User: What is the starting design, and how does it sit on its target, a bacterial RNA-binding S4 domain-containing protein?

Target: MNEVRIKDAYIKLDQALKLSGACDLGSDAKYAIQGGKVSVNGEVEERRGRKLHPGDCFSFDGHDYRIVGA

Starting antibody Fv: VH: QVQLVQSGGEVKKPGASVKVSCKASGYTFTDDFISWVRQAPGQGLEWMGWINPDYDAINYEQKFQGRVTMTTDTSTGTAYMELRSLTSDDTAVYYCARAKEFKFGGDAGRFMDVWGQGTTVTVSS VL: DIQLTQSPDSLAVSLGERATINCKSSQSLTFFPYAEKRLAWYQQKPGQPPKLLIYWASTRASGVPDRFSGSGSGTDFTLTISSLQAEDVAVYYCQQKRFATLTFGGGTKVDIK

Folding the sequences together gives this model.
């Protein structure tokens, strides 16, 4: 399980994709999310600004990620 | 002056784990990713994954998911890669590399511009 | 995922002659401008770690001699050594990343003939 550790209450989905290196640019993340290629908690998410809290998971390009609190 | 210095070679038995360290110096550790790449004897390069030290944001190559753990200690500027449940197929030189962001027009990408010296891990019964 | 096929697997070239190495991607990275140029070349000399040689398909890394040049886009990329030197004996790897997956080519070994 890949992880993204945050110290704030949440992280936006497009930011999580960039910080893990799954996407190189914000426009790459926008393409992936708005193209229906990303799932959050098992369901397709098409909003770039979807807030992810500790315990939330997202999937992209055959990889699973979990948001972890400080 | 950017350097990545890795821990020494190790000999392990099947079923054991190995933890390789990679000490970074000469740059701000949290600015760039640390990538891990291995090379079996006589074989090509195989990417294992990378970690963004700023958020401990990790991306493992699917082949290694469940067996690999990548961590950092930002206070010492050190990255770690632990590989569990070793088999003889895991005999390789393990490299860490800095994956630095480079820009081209309106695009950005990461390329491994500085490499550690490599750590030889031998798995034998 | 992207497969990168390098050809040839090995070649022998006389000192001062041109060496040409090909890398072919199984898929184009065409979703953004310049994405198809997200390709790098690495040089690995015997007993040494890899060294970044070319990034963005054609940009030489710092300290890389002018005899090394990269070209191509889309699915077909080429590394050229215009006048092979003894110190260029190495294995050369191309590399691309598509989203979360980073892939190396299988390598091309270059020797002196």
């Amino acid at each position: 399980m890949n992880e993204v550790r945050i110290k704030d209450a949440y992280i936006k989905l497009d930011q999580a994709l960039k910080l893990s290196g799954a996407c190189d640019l914000g426009s790459d993340a926008k393409y992936a999310i708005q193209g229906g290629k990303v799932s959050v908690n098992g369901e397709v998410e098409e909003r770039r600004g979807r807030k992810l809290h500790p315990g939330d998971c997202f999937s992209f390009d055959g990889h699973d990620y979990r948001i972890v609190g400080a | 002056q950017v350097q990545l210095v890795q821990s020494g070679g190790e000999v392990k038995k099947p079923g054991a784990s190995v933890k390789v360290s990679c000490k970074a110096s000469g740059y701000t550790f949290t600015d760039d990713f640390i990538s891990w790449v291995r090379q079996a004897p006589g074989q090509g390069l195989e990417w294992m994954g990378w970690i963004n030290p700023d958020y401990d944001a990790i991306n493992y190559e699917q082949k290694f998911q469940g067996r690999v753990t990548m961590t950092t200690d930002t206070s010492t500027g050190t990255a770690y890669m632990e590989l569990r449940s070793l088999t003889s197929d895991d005999t390789a030189v393990y490299y860490c590399a800095r994956a630095k962001e480079f820009k081209f027009g309106g695009d950005a990408g990461r390329f491994m511009d500085v490499w550690g010296q490599g750590t030889t891990v031998t798995v034998s019964s | 995922d992207i497969q990168l096929t390098q050809s040839p697997d090995s070649l022998a070239v006389s000192l001062g002659e041109r060496a040409t190495i090909n890398c072919k991607s199984s898929q184009s990275l065409t979703f953004f401008p310049y994405a198809e140029k997200r390709l790098a070349w690495y040089q690995q000399k015997p007993g040494q770690p890899p060294k970044l040689l070319i990034y963005w398909a054609s940009t030489r890394a710092s300290g890389v001699p002018d005899r090394f040049s990269g070209s191509g886009s889309g699915t077909d990329f080429t590394l050229t050594i215009s006048s092979l030197q003894a110190e260029d004996v190495a294995v050369y790897y191309c590399q691309q990343k598509r989203f979360a997956t980073l892939t190396f080519g299988g390598g091309t070994k270059v020797d002196i003939k």

Reply: Structures and outcomes here are all computed, with nothing measured at the bench. Numbering is sequential along each chain; binder residues carry VH or VL, and the rest are the target's. CDR-H2 runs along the strand at Glu3 to Arg5 and against Leu19 and Ser20. CDR-L1 and CDR-L3 cover Gly21 to Tyr31, with CDR-L3 also reaching Phe60 and Asp61.

User: VL Arg38 forms salt bridges with Asp24 and Asp28. What does R38N do?

Reply: It is predicted to be tolerated, ranking about level, and the baseline stays. Asparagine only grazes Asp24, so the salt bridges seem dispensable when a small polar residue takes over.

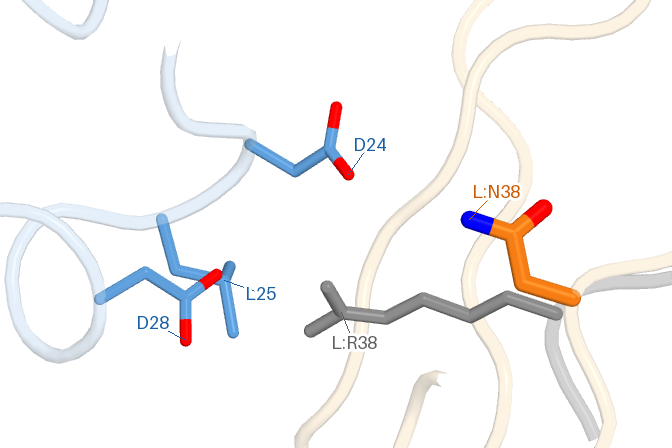
VL R38N near Asp24, Leu25 and Asp28, with the old side chain gray, the new one orange and target residues blue. Only one of the repeated predictions is pictured each time, with dashes for its possible hydrogen bonds; only those that persist from model to model count as bonds in the text.

User: VH Asn59 hydrogen-bonds to Tyr65. How about N59K?

Reply: It underperforms badly in silico, with no reliable pose. Lysine may be too long for this polar contact.

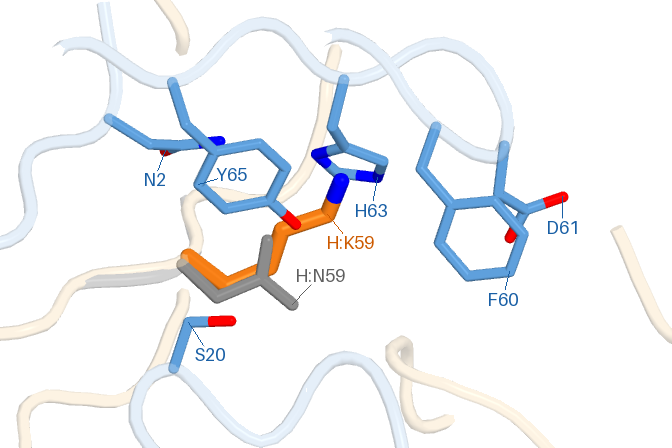
VH N59K, overlaid on the baseline pose, near His63 and Tyr65.

User: VH Tyr55 pairs backbones with Arg5 and lies against Arg5 and Leu19. And Y55D?

Reply: That comes out far behind in the prediction, and its placement is uncertain. Aspartate probably replaces the ring poorly beside nonpolar Leu19.

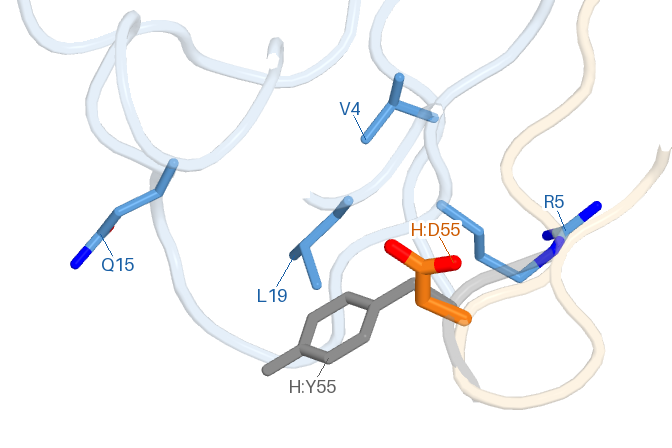
VH Y55D near Arg5 and Leu19.

User: VL Lys97 bonds to the Gly21 backbone and pairs with Asp24. What about K97Y?

Reply: It is computed to be highly unfavorable, yielding no dependable complex. Tyrosine lacks the charged amine that presumably serves both partners.

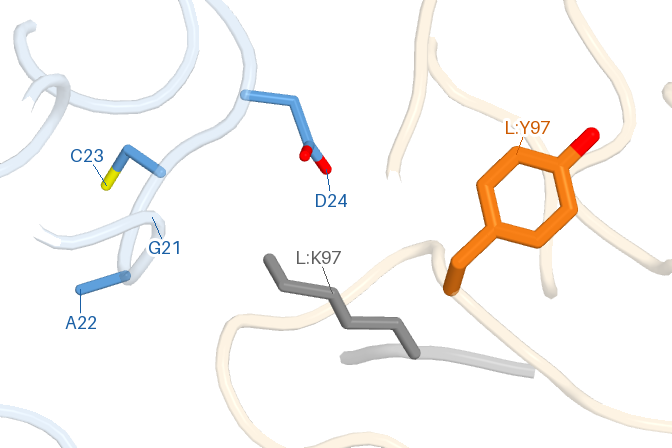
VL K97Y, overlaid on the baseline pose, near Gly21 and Asp24.

User: VH Phe33 rests on Ser20 and Gly21. How does F33N fare?

Reply: It is predicted to be damaging, and the pose becomes doubtful. A flat ring likely covers the exposed backbone at Gly21 better than a small amide does.

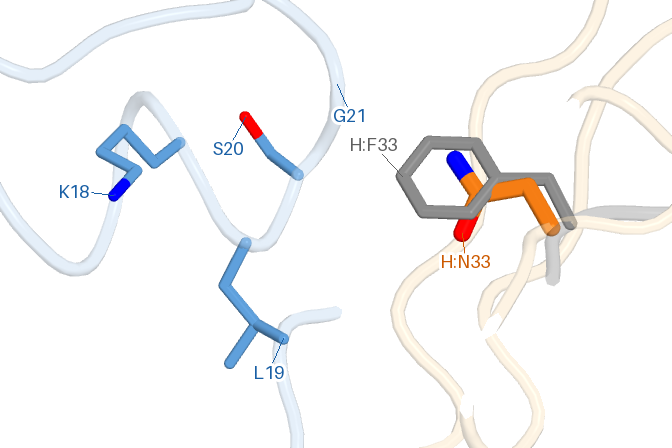
VH F33N near Ser20 and Gly21.

User: VH Ala57 nestles against Val4, Leu19 and Ser20. What happens with A57L?

Reply: It underperforms in silico, without a trustworthy placement. The space may be too tight for leucine.

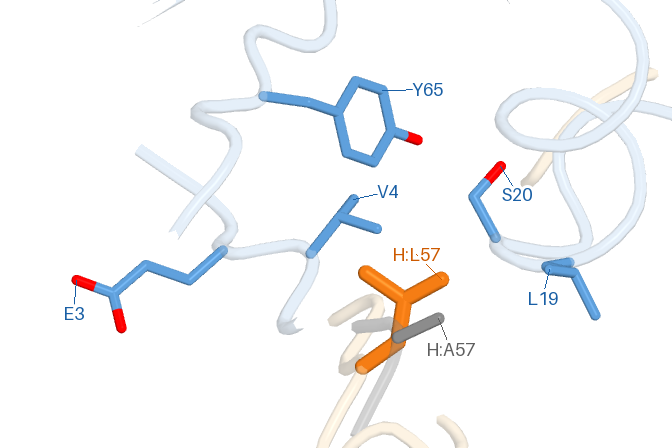
VH A57L near Val4, Leu19 and Ser20.

User: Back at VH Tyr55, against Arg5 and Leu19, what does Y55G do?

Reply: It comes out behind in the prediction, though less so than aspartate. Glycine hardly reaches Arg5, VH Trp50 loses its bond to Ser20, and VH Ala57 leaves Val4 and Ser20. The ring seems to brace the surrounding loop.

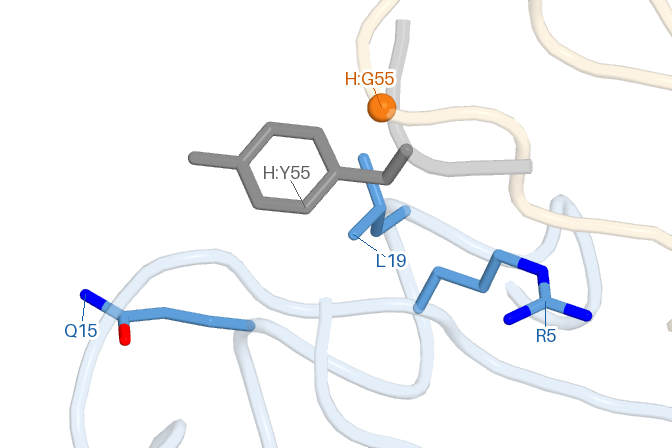
VH Y55G near Arg5 and Leu19.

User: And K97M, at the VL lysine touching Gly21 and Asp24?

Reply: That is predicted to be severely damaging, with no convincing pose. Methionine has similar reach but no charge, which again points to the amine.

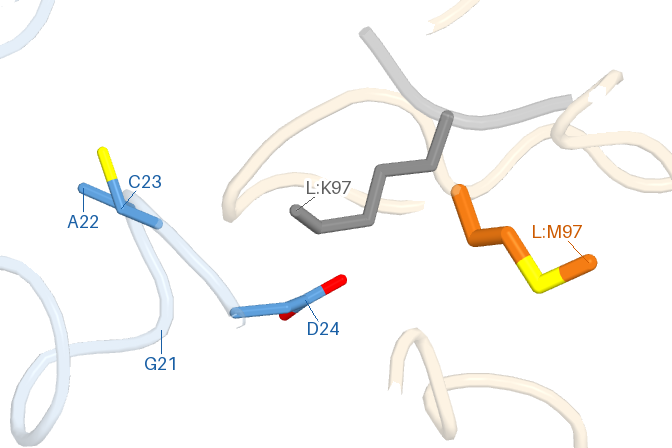
VL K97M near Gly21 and Asp24.

User: VL Glu36 makes no lasting target contact. What about E36D?

Reply: It is computed to be favorable and becomes the baseline. Aspartate makes no stable contact either, though VL Phe31 now touches Ala32. The contacts leave the gain largely unexplained.

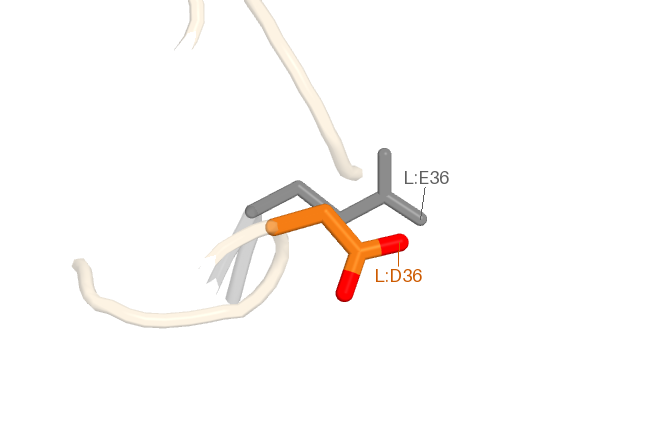
VL E36D, with no target residue close enough to draw.

User: VL Phe99 now sits on Phe60 and Asp61. How does F99W do?

Reply: It outperforms the baseline in silico and is carried forward. Tryptophan keeps those partners and adds Cys23, Asp28, Ala32 and Lys37, while VL Phe31 gives up Ala32 and Lys37. VH Asn59 also gains a bond to His63. The larger ring probably fills the hollow between these residues better.

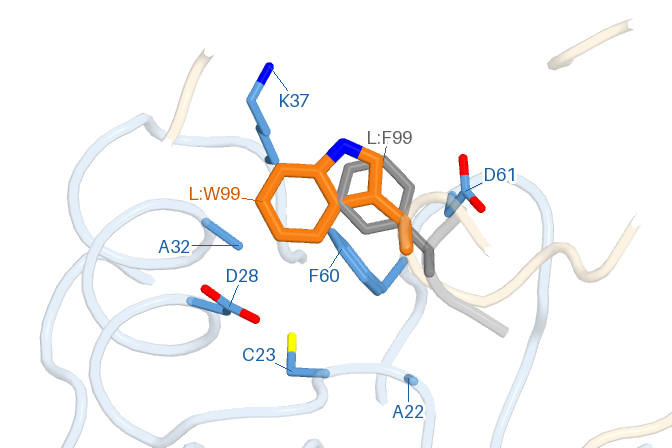
VL F99W among Cys23, Asp28, Ala32, Lys37, Phe60 and Asp61.

User: VL Arg38 still pairs with Asp24 and Asp28. What of R38L?

Reply: It comes out far behind in the prediction. Leucine just brushes Asp24, and some distant VH contacts slip. Since asparagine is tolerated, albeit on an earlier baseline, a nonpolar group beside the aspartates is a likelier problem than lost charge alone.

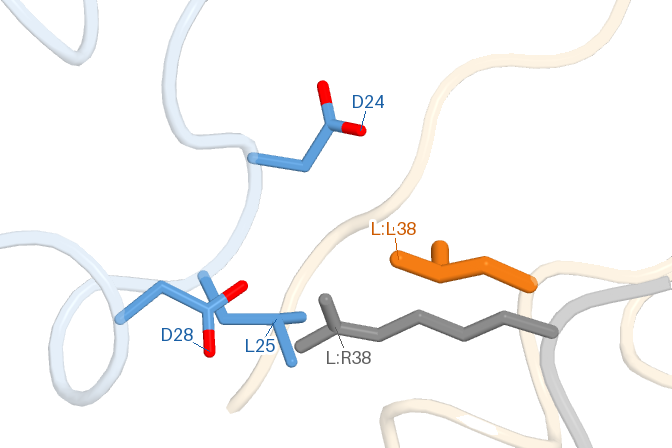
VL R38L near Asp24, Leu25 and Asp28.

User: VH Ile58 pairs its backbone with Glu3. And I58T?

Reply: It is predicted to be advantageous, giving a new baseline. Threonine keeps the pairing and adds hydrogen bonds to Asn2 and the Glu3 backbone. Its branched shape suits a strand, and its hydroxyl likely suits this polar edge.

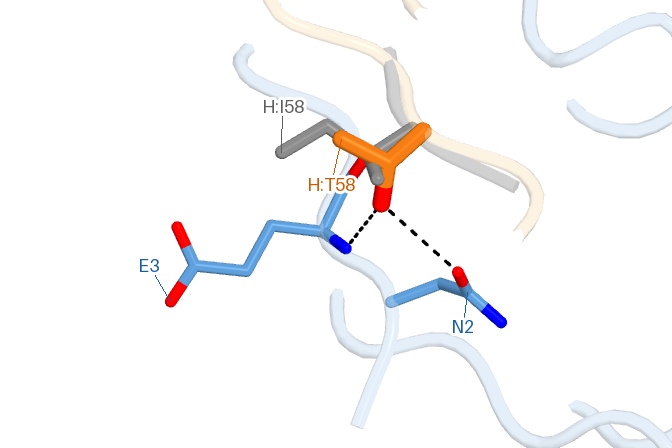
VH I58T beside Asn2 and Glu3.

User: VH Asn59 now bonds to His63 and Tyr65. What does N59F do?

Reply: It is computed to be strongly unfavorable. The ring leans on Asn2, His63 and Tyr65 without those bonds, and both the VH Asp56 salt bridge to Arg5 and the VH Thr58 bond to Asn2 disappear. As with lysine, bulk may crowd the site.

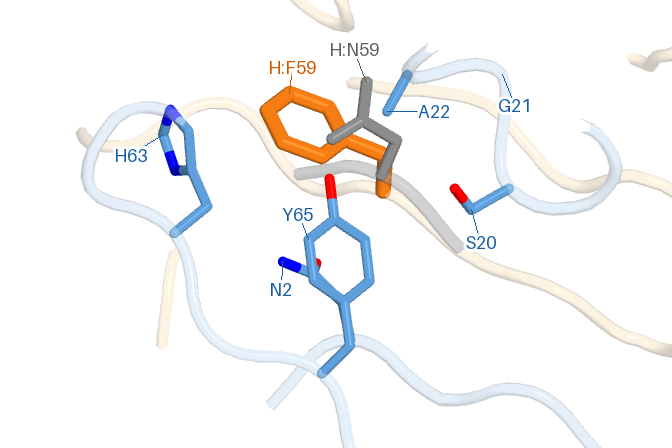
VH N59F near Asn2, His63 and Tyr65.

User: What about R38I, at the VL arginine bridging Asp24 and Asp28?

Reply: It underperforms by a wide margin in silico. Isoleucine touches Leu25, but VL Trp99 loses Cys23 and Tyr31. The nonpolar contact apparently cannot make up for leaving the aspartates without a polar neighbor.

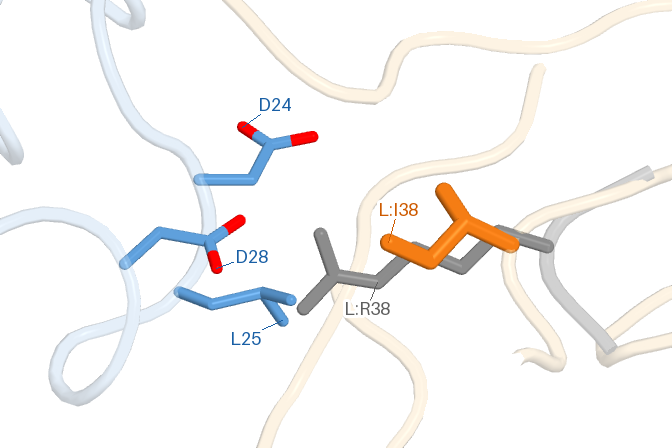
VL R38I near Asp24, Leu25 and Asp28.

User: VL Arg98, initially paired with Asp61, now only skims it. How does R98A fare?

Reply: It is predicted to be damaging. Alanine skims Asp61 too, so contacts do not explain this; longer-range attraction or loop shape might.

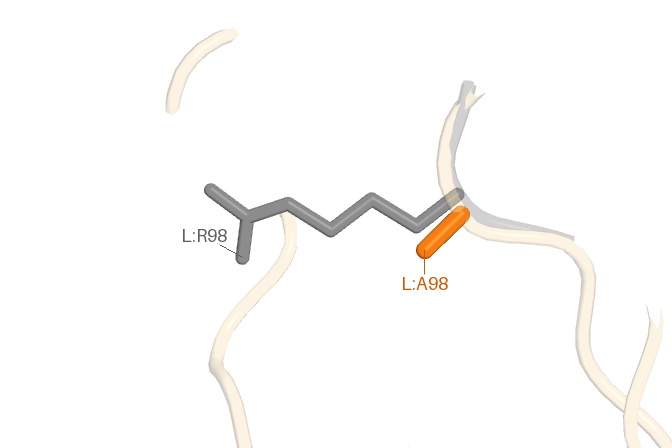
VL R98A, with no target residue near enough to show.

User: VH Asn52 hydrogen-bonds to the Leu19 backbone. And N52M?

Reply: The prediction puts it far behind. Methionine lies against Leu19 without the bond, and VH Ala57 loses Ser20. The backbone there probably needs a polar partner.

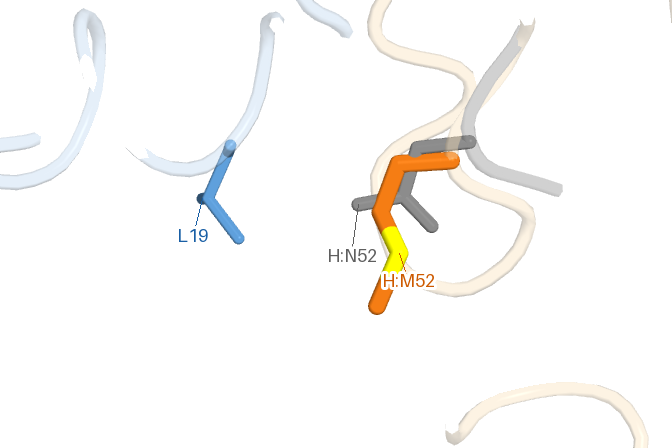
VH N52M beside Leu19.

User: And R38F, where VL Arg38 meets Asp24 and Asp28?

Reply: It is computed to be very unfavorable. Phenylalanine scarcely meets Asp28 and, like leucine and isoleucine, seems mismatched to this acidic patch.

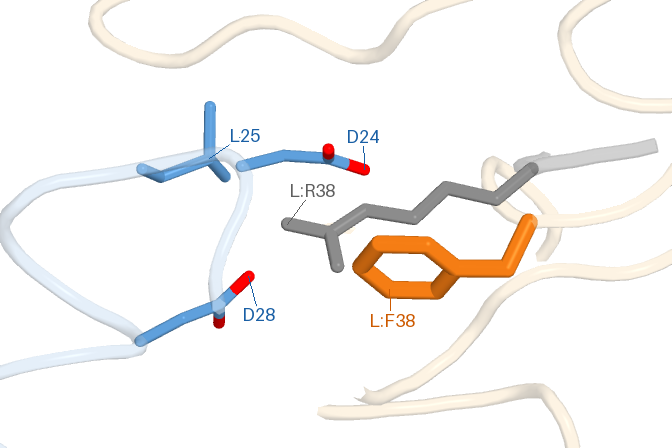
VL R38F near Asp24, Leu25 and Asp28.

User: Which design is best overall?

Reply: The one carrying VH I58T and VL E36D/F99W. It comes out far ahead of the start in the prediction, with a confidently modelled interface.

Final design: VH: QVQLVQSGGEVKKPGASVKVSCKASGYTFTDDFISWVRQAPGQGLEWMGWINPDYDATNYEQKFQGRVTMTTDTSTGTAYMELRSLTSDDTAVYYCARAKEFKFGGDAGRFMDVWGQGTTVTVSS VL: DIQLTQSPDSLAVSLGERATINCKSSQSLTFFPYADKRLAWYQQKPGQPPKLLIYWASTRASGVPDRFSGSGSGTDFTLTISSLQAEDVAVYYCQQKRWATLTFGGGTKVDIK

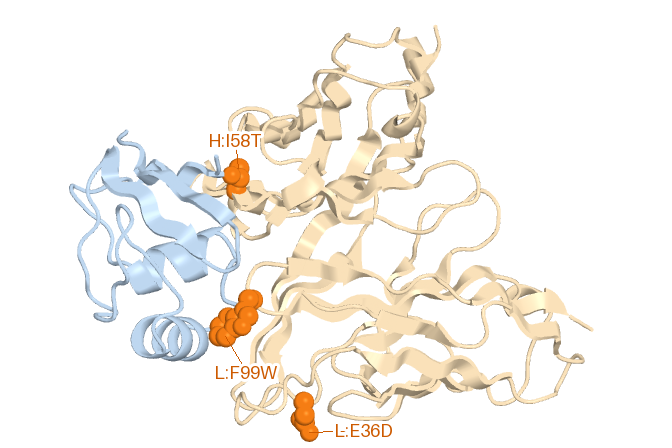
The final complex, target pale blue and binder pale orange, with side chains that differ from the start as orange spheres.

User: What does this target want from a binder?

Reply: The predictions favor a CDR-H2 paired with the target's first strand: an aromatic ring at VH 55, small alanine at VH 57, threonine at VH 58 for Asn2 and Glu3, and asparagines at VH 52 and 59 for the Leu19 backbone and for His63 and Tyr65. VH Phe33 covers Ser20 and Gly21.

In VL, they favor lysine at 97 for Gly21 and Asp24, tryptophan at 99 between Ala32 and Phe60, and a polar residue at 38 facing Asp24 and Asp28. VL Asp36 and Arg98 are also preferred, for unclear reasons. The computed results argue against nonpolar residues at VL 38, uncharged ones at VL 97, extra bulk at VH 52, 57 or 59, and removing the rings at VH 33 or 55.